Scientist: The target is a DUF559 domain-containing protein from Persicimonas caeni: MRHQYTHRKALAERAKTLRKNQTKPERRLWSKLRKKQLDGRKFRRQYILEPFIVDFYCTSCRIAVEVDGPGHHNEEQARRDERRDELLAEKHGVRVLRFDVVEIYSEIDAVLEQIREACEEAEEAEEVEEE

The starting minibinder is: SLQEKIEEAERDYASNTERMERFKQVLPDGQVNYPKAVRAGRVSRAKANEILGQMAELVVQFEQVVAQRLRKLLALRAQQ

This is the structural model for those sequences.
Amino acid sequence: MRHQYTHRKALAERAKTLRKNQTKPERRLWSKLRKKQLDGRKFRRQYILEPFIVDFYCTSCRIAVEVDGPGHHNEEQARRDERRDELLAEKHGVRVLRFDVVEIYSEIDAVLEQIREACEEAEEAEEVEEE
Amino acid sequence: SLQEKIEEAERDYASNTERMERFKQVLPDGQVNYPKAVRAGRVSRAKANEILGQMAELVVQFEQVVAQRLRKLLALRAQQ
């Protein structure tokens, strides 16, 4: 028996809305990741990793990238982020990198280098397992 | 407890004030010299104006967040 789950449809529509209404810091980072600009790696925007949607995701590396805007920073949010990151690692094998909007505008090259390094680490670990 | 909520609100206010000040320092300190980049042909005038406008909008957002955190702190302190 095949089911079309209501929450999955809601997530898909929410992801479509988020892609349409991307924040300006997100657009700035996307301009550097799109079209495989990070050494040939493909990133997707507002990618569904049920039950979550992440800002950017590299499927081959299983790296998620999240951008924190001005209103994101408080201790309650930090606790939710920690639990969210744990669930992403447990359910999907995904590592989350989180960057502040300050870094996006003042240190974009350093942000890109950290993303590249995480992707390289993931690729290196995969090579060891393949033997 | 009320005291724990007050302490959390104090930390949130302080940390967001620090974030705002860090961001403002990026703007005045000229991390990116857009007039020079436009003259050198590295960035179009339209692109430079777009980025500067985005940064100005973000300063307003940071100020609103800091104000929100302060209002929350003061409201909690009034309950003591």

How does it sit?

Colleague: Its first helix runs past the target's E75, H73 and V102, and its second covers the target's P70, V101, Y105 and K24. All structures and outcomes here are computed, not measured.

Scientist: Suppose the binder gets F23M+D29N. What happens to binding?

Colleague: It probably weakens. F23 rests against the target's V102 and Y105, while D29 has no lasting contact. The variant has no reliable pose, and neither swap can be singled out.

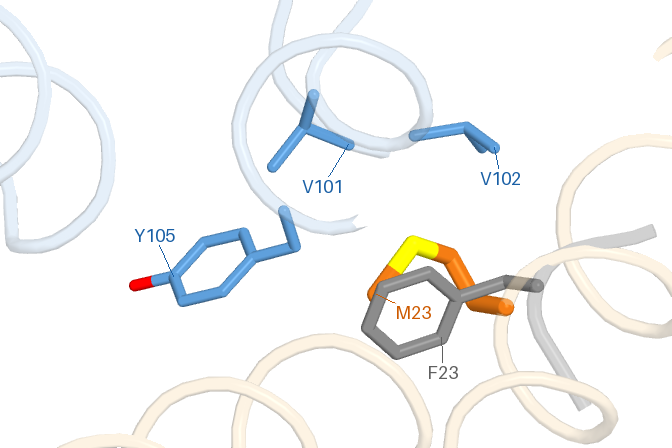
F23M overlaid on the earlier pose near target V102 and Y105, with the old side chain gray, the new orange and target residues blue. The close-ups each come from a single predicted structure, whose polar contacts are dashed; the text counts only contacts that most of the models share.

Scientist: Does V65T help, or is it a liability?

Colleague: Neither, by prediction. Threonine, similar in shape to valine, keeps the contact with the target's P70 and adds G71. The starting design remains the incumbent.

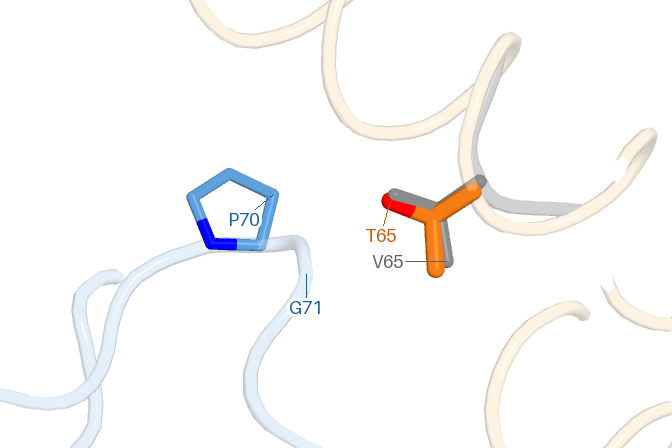
V65T beside target P70 and G71.

Scientist: True or false: R19K+Y34K boosts affinity.

Colleague: False; predicted affinity falls sharply. R19 hydrogen-bonds to the target's G69 and P70 backbone and pairs with D100, while Y34 grazes target R28. No dependable pose emerges to show which swap matters.

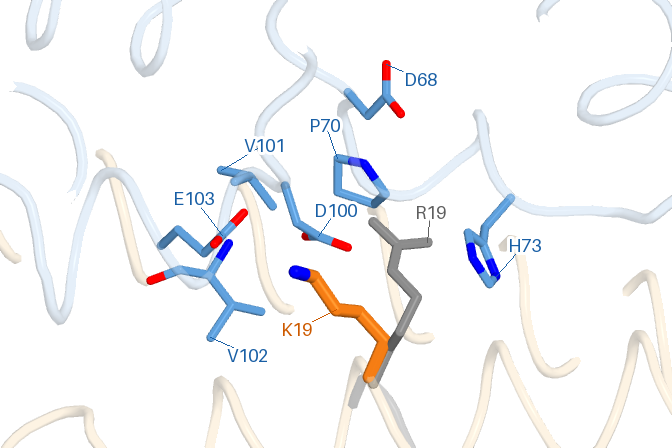
R19K overlaid on the earlier pose near target P70, H73 and D100.

Scientist: What would E8R do?

Colleague: Probably weaken binding. E8 forms a salt bridge with the target's R79, despite lying near acidic E75. The new pose is uncertain, but arginine would presumably turn that attraction into repulsion.

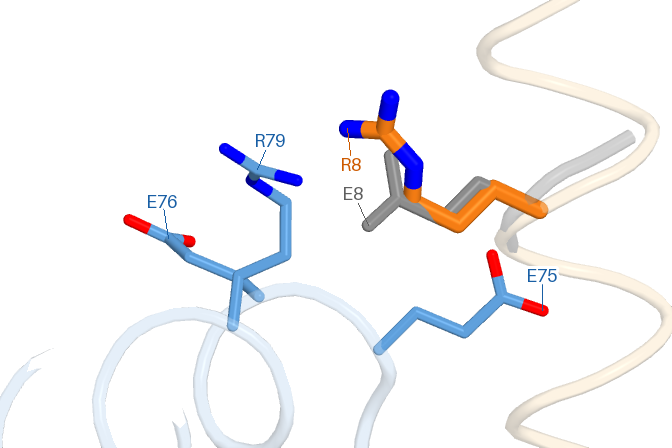
E8R near target E75 and R79.

Scientist: Is R11Q a help or a liability?

Colleague: A major predicted liability, with no trustworthy pose. Neutral glutamine cannot replace R11's salt bridge to the target's E75, which likely explains it.

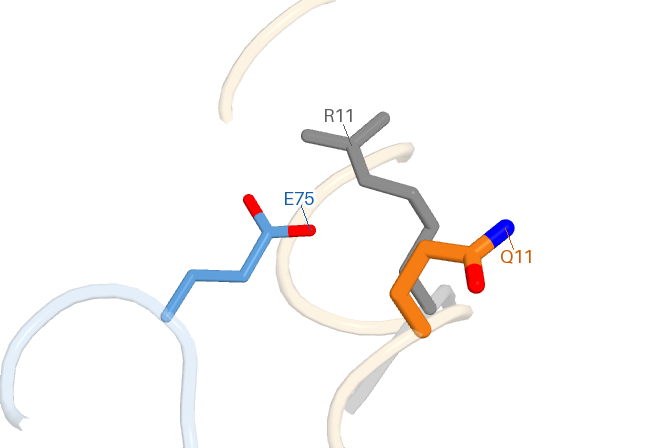
R11Q overlaid on the earlier pose near target E75.

Scientist: True or false: R19H+E57L raises affinity.

Colleague: False; computed affinity drops steeply. The original residues form salt bridges, R19 with target D100 and E57 with target K24. With both changed and no settled pose, their shares are unknown.

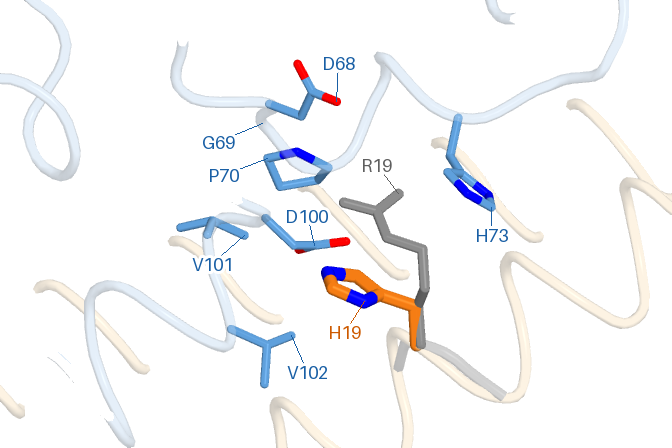
R19H overlaid on the earlier pose near target P70, H73 and D100.

Scientist: Suppose we introduce S15A+F62L?

Colleague: Binding probably weakens. S15 only brushes the target's H73, while F62 lies against its P70 and V101. Leucine may fill that hydrophobic patch less well, though the pose is unreliable and the swaps come together.

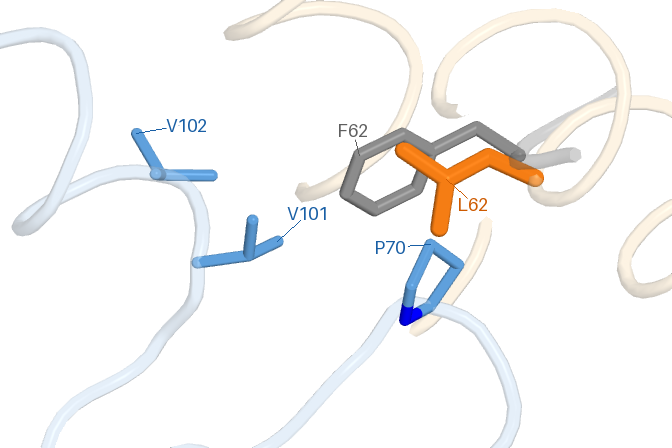
F62L overlaid on the earlier pose near target P70 and V101.

Scientist: Does Q54E help or hurt?

Colleague: It is predicted to help, and becomes the incumbent. Glutamate keeps glutamine's packing against the target's K24 and Y105 and its hydrogen bond to Y105. It adds a salt bridge with target R27, suggesting this basic patch welcomes negative charge.

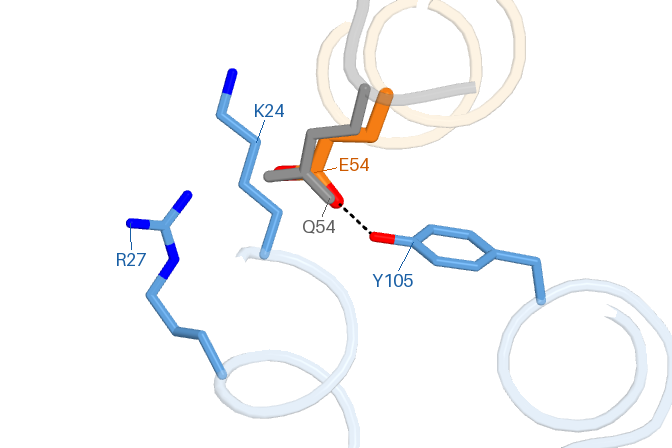
Q54E among target K24, R27 and Y105.

Scientist: True or false: adding S15A+V65N boosts affinity.

Colleague: False; expected affinity plunges, leaving no convincing pose. Polar asparagine may suit the target's P70 less than valine or threonine does, but S15A, near target H73, could contribute.

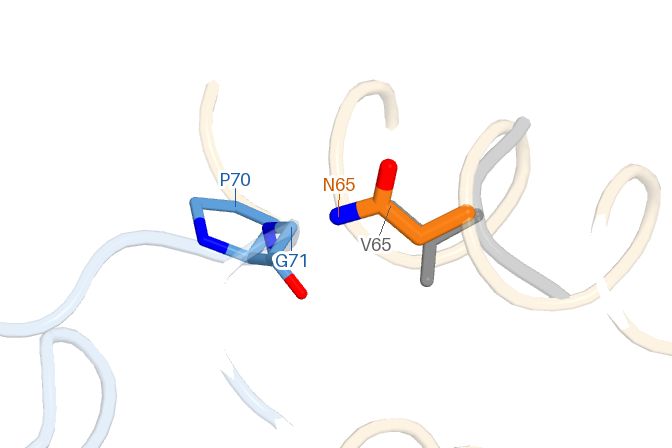
V65N overlaid on the earlier pose near target P70 and G71.

Scientist: What happens with E8K+R19K?

Colleague: Binding likely weakens. K8 loses the salt bridge to target R79, echoing the charge reversal in E8R. K19 still pairs with target D100 and touches H73, but loses its hold on P70.

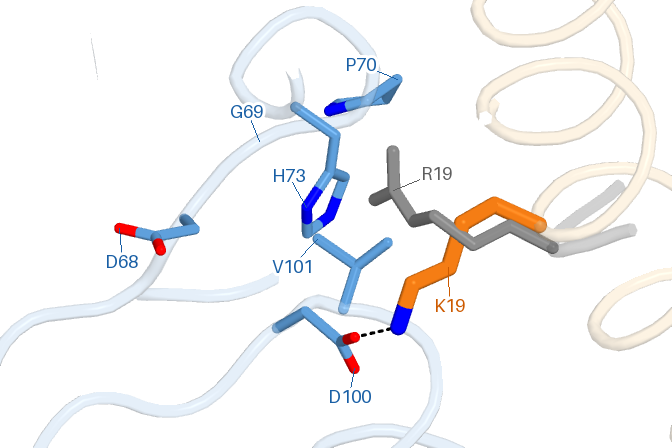
R19K near target P70, H73 and D100.

Scientist: Is F62I+V65S an improvement or a liability?

Colleague: A severe liability, as modelled. Both original residues cover the target's P70, and F62 also reaches V101 and V102. Smaller side chains plausibly leave that surface underpacked, though no firm pose confirms it.

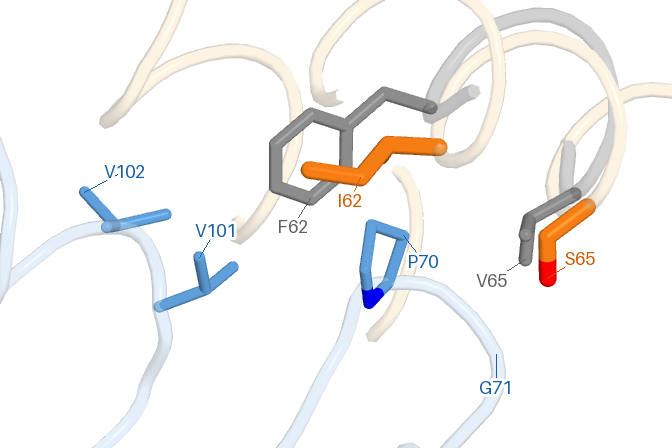
F62I+V65S overlaid on the earlier pose near target P70, V101 and V102.

Scientist: True or false: R11K+D12E increases affinity.

Colleague: False; predicted affinity declines, although both charges are preserved. K11 touches the target's E75 without the salt bridge. E12 still meets target N74 but loses the hydrogen bond to E75's backbone. Side-chain geometry seems to matter here.

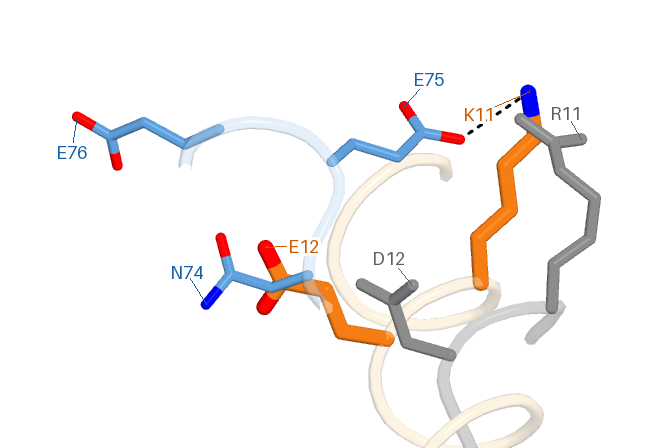
R11K+D12E beside target N74 and E75.

Scientist: Suppose we make F23M+Y34I?

Colleague: Binding likely improves greatly, giving a new incumbent. M23 keeps target V102 but leaves Y105, which the binder's V26 now touches. I34 gives up the hydrogen bond Y34 makes to target R28 in the previous incumbent. These contacts don't explain the gain, and since F23M also appears in a losing variant, it can't take the credit alone.

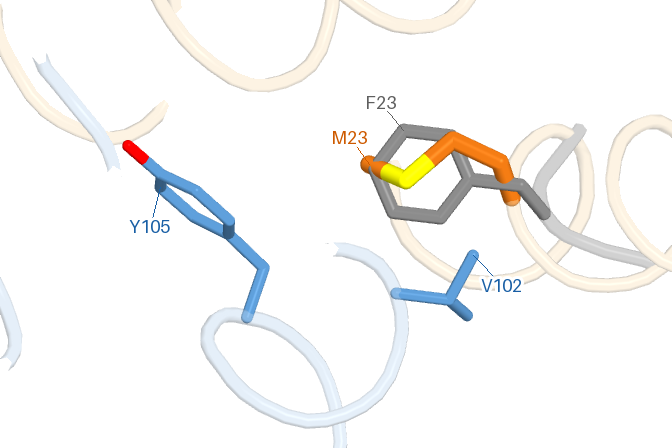
F23M near target V102 and Y105.

Scientist: Does P28V+R69Y help or hinder?

Colleague: It helps in the predictions, and takes over as incumbent. The binder's R69 hydrogen-bonds to the target's H73 backbone; tyrosine instead packs against N74 and hydrogen-bonds to it. Binder position 28 makes no steady contact either way, though replacing proline could steady its helix. Either swap might be responsible.

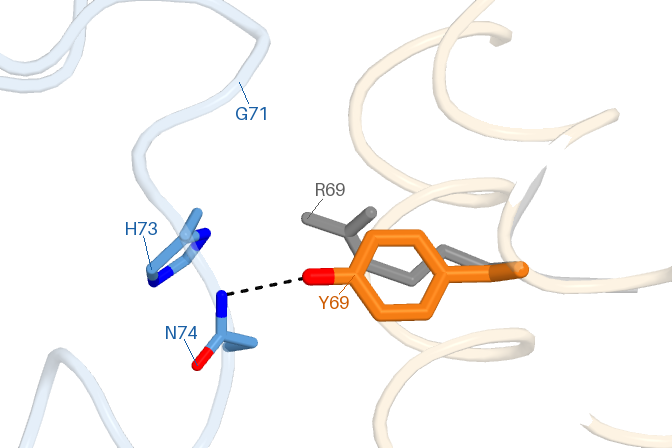
R69Y near target H73 and N74.

Scientist: True or false: I51E+E54L boosts affinity.

Colleague: False; modelled affinity falls a long way. L54 still touches the target's K24 but loses both packing and hydrogen bond with Y105. Position 51 only skims target R28 and Y105 before and after, so the loss at 54 is the likelier cause.

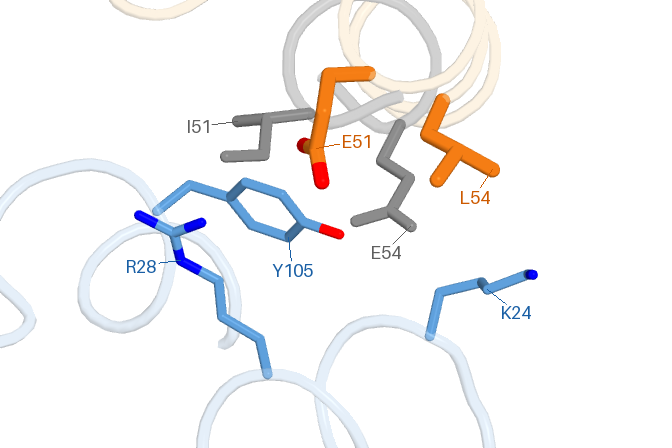
I51E+E54L near target K24, R28 and Y105.

Scientist: What would M55R+E57D do?

Colleague: Probably weaken binding. R55 touches the target's Y105 as methionine does, but D57, apparently too short, loses the salt bridge to target K24. The binder's E54 gains one with target R28, seemingly not enough to compensate.

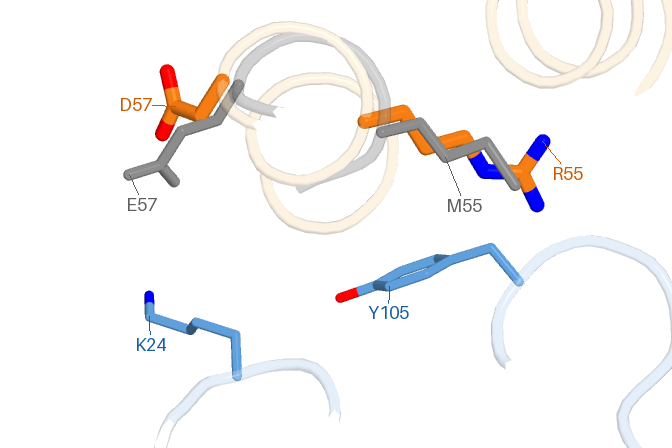
M55R+E57D near target K24 and Y105.

Scientist: Is R19I a benefit or a liability?

Colleague: Neither; predicted binding stays about level, and the incumbent stands. Isoleucine gives up the backbone hydrogen bonds and salt bridge but packs against the target's H73, D100 and V102. The binder's R22 takes over pairing with D100, which may offset the loss. So arginine at 19 looks replaceable in this design.

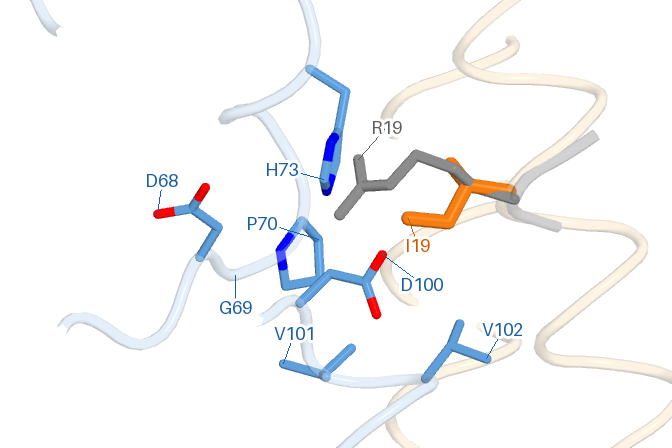
R19I among target H73, D100 and V102.

Scientist: True or false: D12Y+N16H raises affinity.

Colleague: False; computed affinity goes down. H16 retains the hydrogen bond to the target's H73 backbone, while Y12 packs against target N74 and E75 but loses its backbone bond to E75. The binder's E8 also loses target R79, and Y69 loses target N74, so the added bulk may disturb neighbouring contacts.

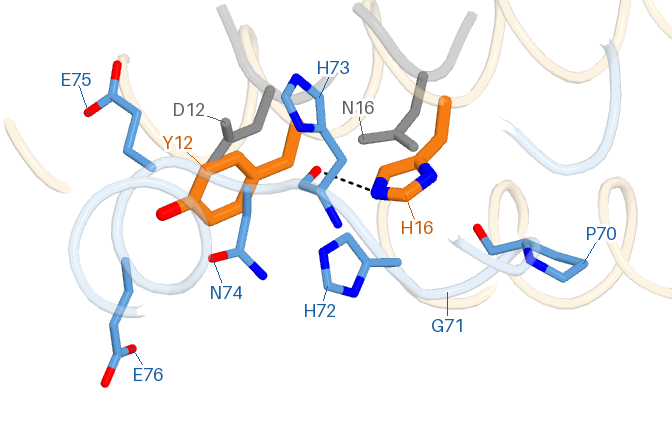
D12Y+N16H near target H73, N74 and E75.

Scientist: Which design comes out best?

Colleague: The one carrying F23M+P28V+Y34I+Q54E+R69Y, with a confidently modelled interface and far better predicted binding than the start: SLQEKIEEAERDYASNTERMERMKQVLVDGQVNIPKAVRAGRVSRAKANEILGEMAELVVQFEQVVAQYLRKLLALRAQQ

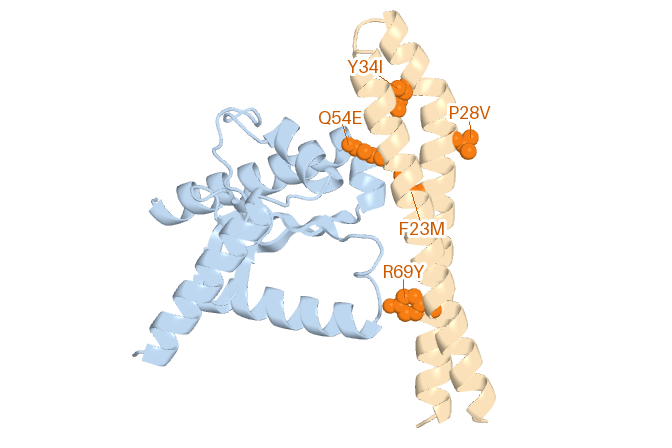
The final complex, target pale blue and binder pale orange, with side chains that differ from the start as orange spheres.

Scientist: So what does this target want from a binder?

Colleague: The predictions favor matched charges around a hydrophobic centre. On the first helix, keep E8 for the target's R79, R11 for its E75, and the compact D12 and N16 for its backbone. Position 19 takes arginine, or isoleucine with R22 covering target D100.

In the centre, the binder's M23, V26, M55, L58 and F62 cover the target's P70, V101, V102 and Y105. In the final design, M23 touches Y105 again. Position 65 accepts valine or threonine. On the second helix, glutamate is favored at 54, bonding to target Y105, and at 57, reaching target K24. Y69 against target N74 and I34 are favored too, though each comes with a partner swap.

Avoid positive charge at 8 and glutamine at 11. Paired swaps also caution against bulk at 12, leucine at 54, a shorter acid at 57, smaller residues at 62, and serine or asparagine at 65.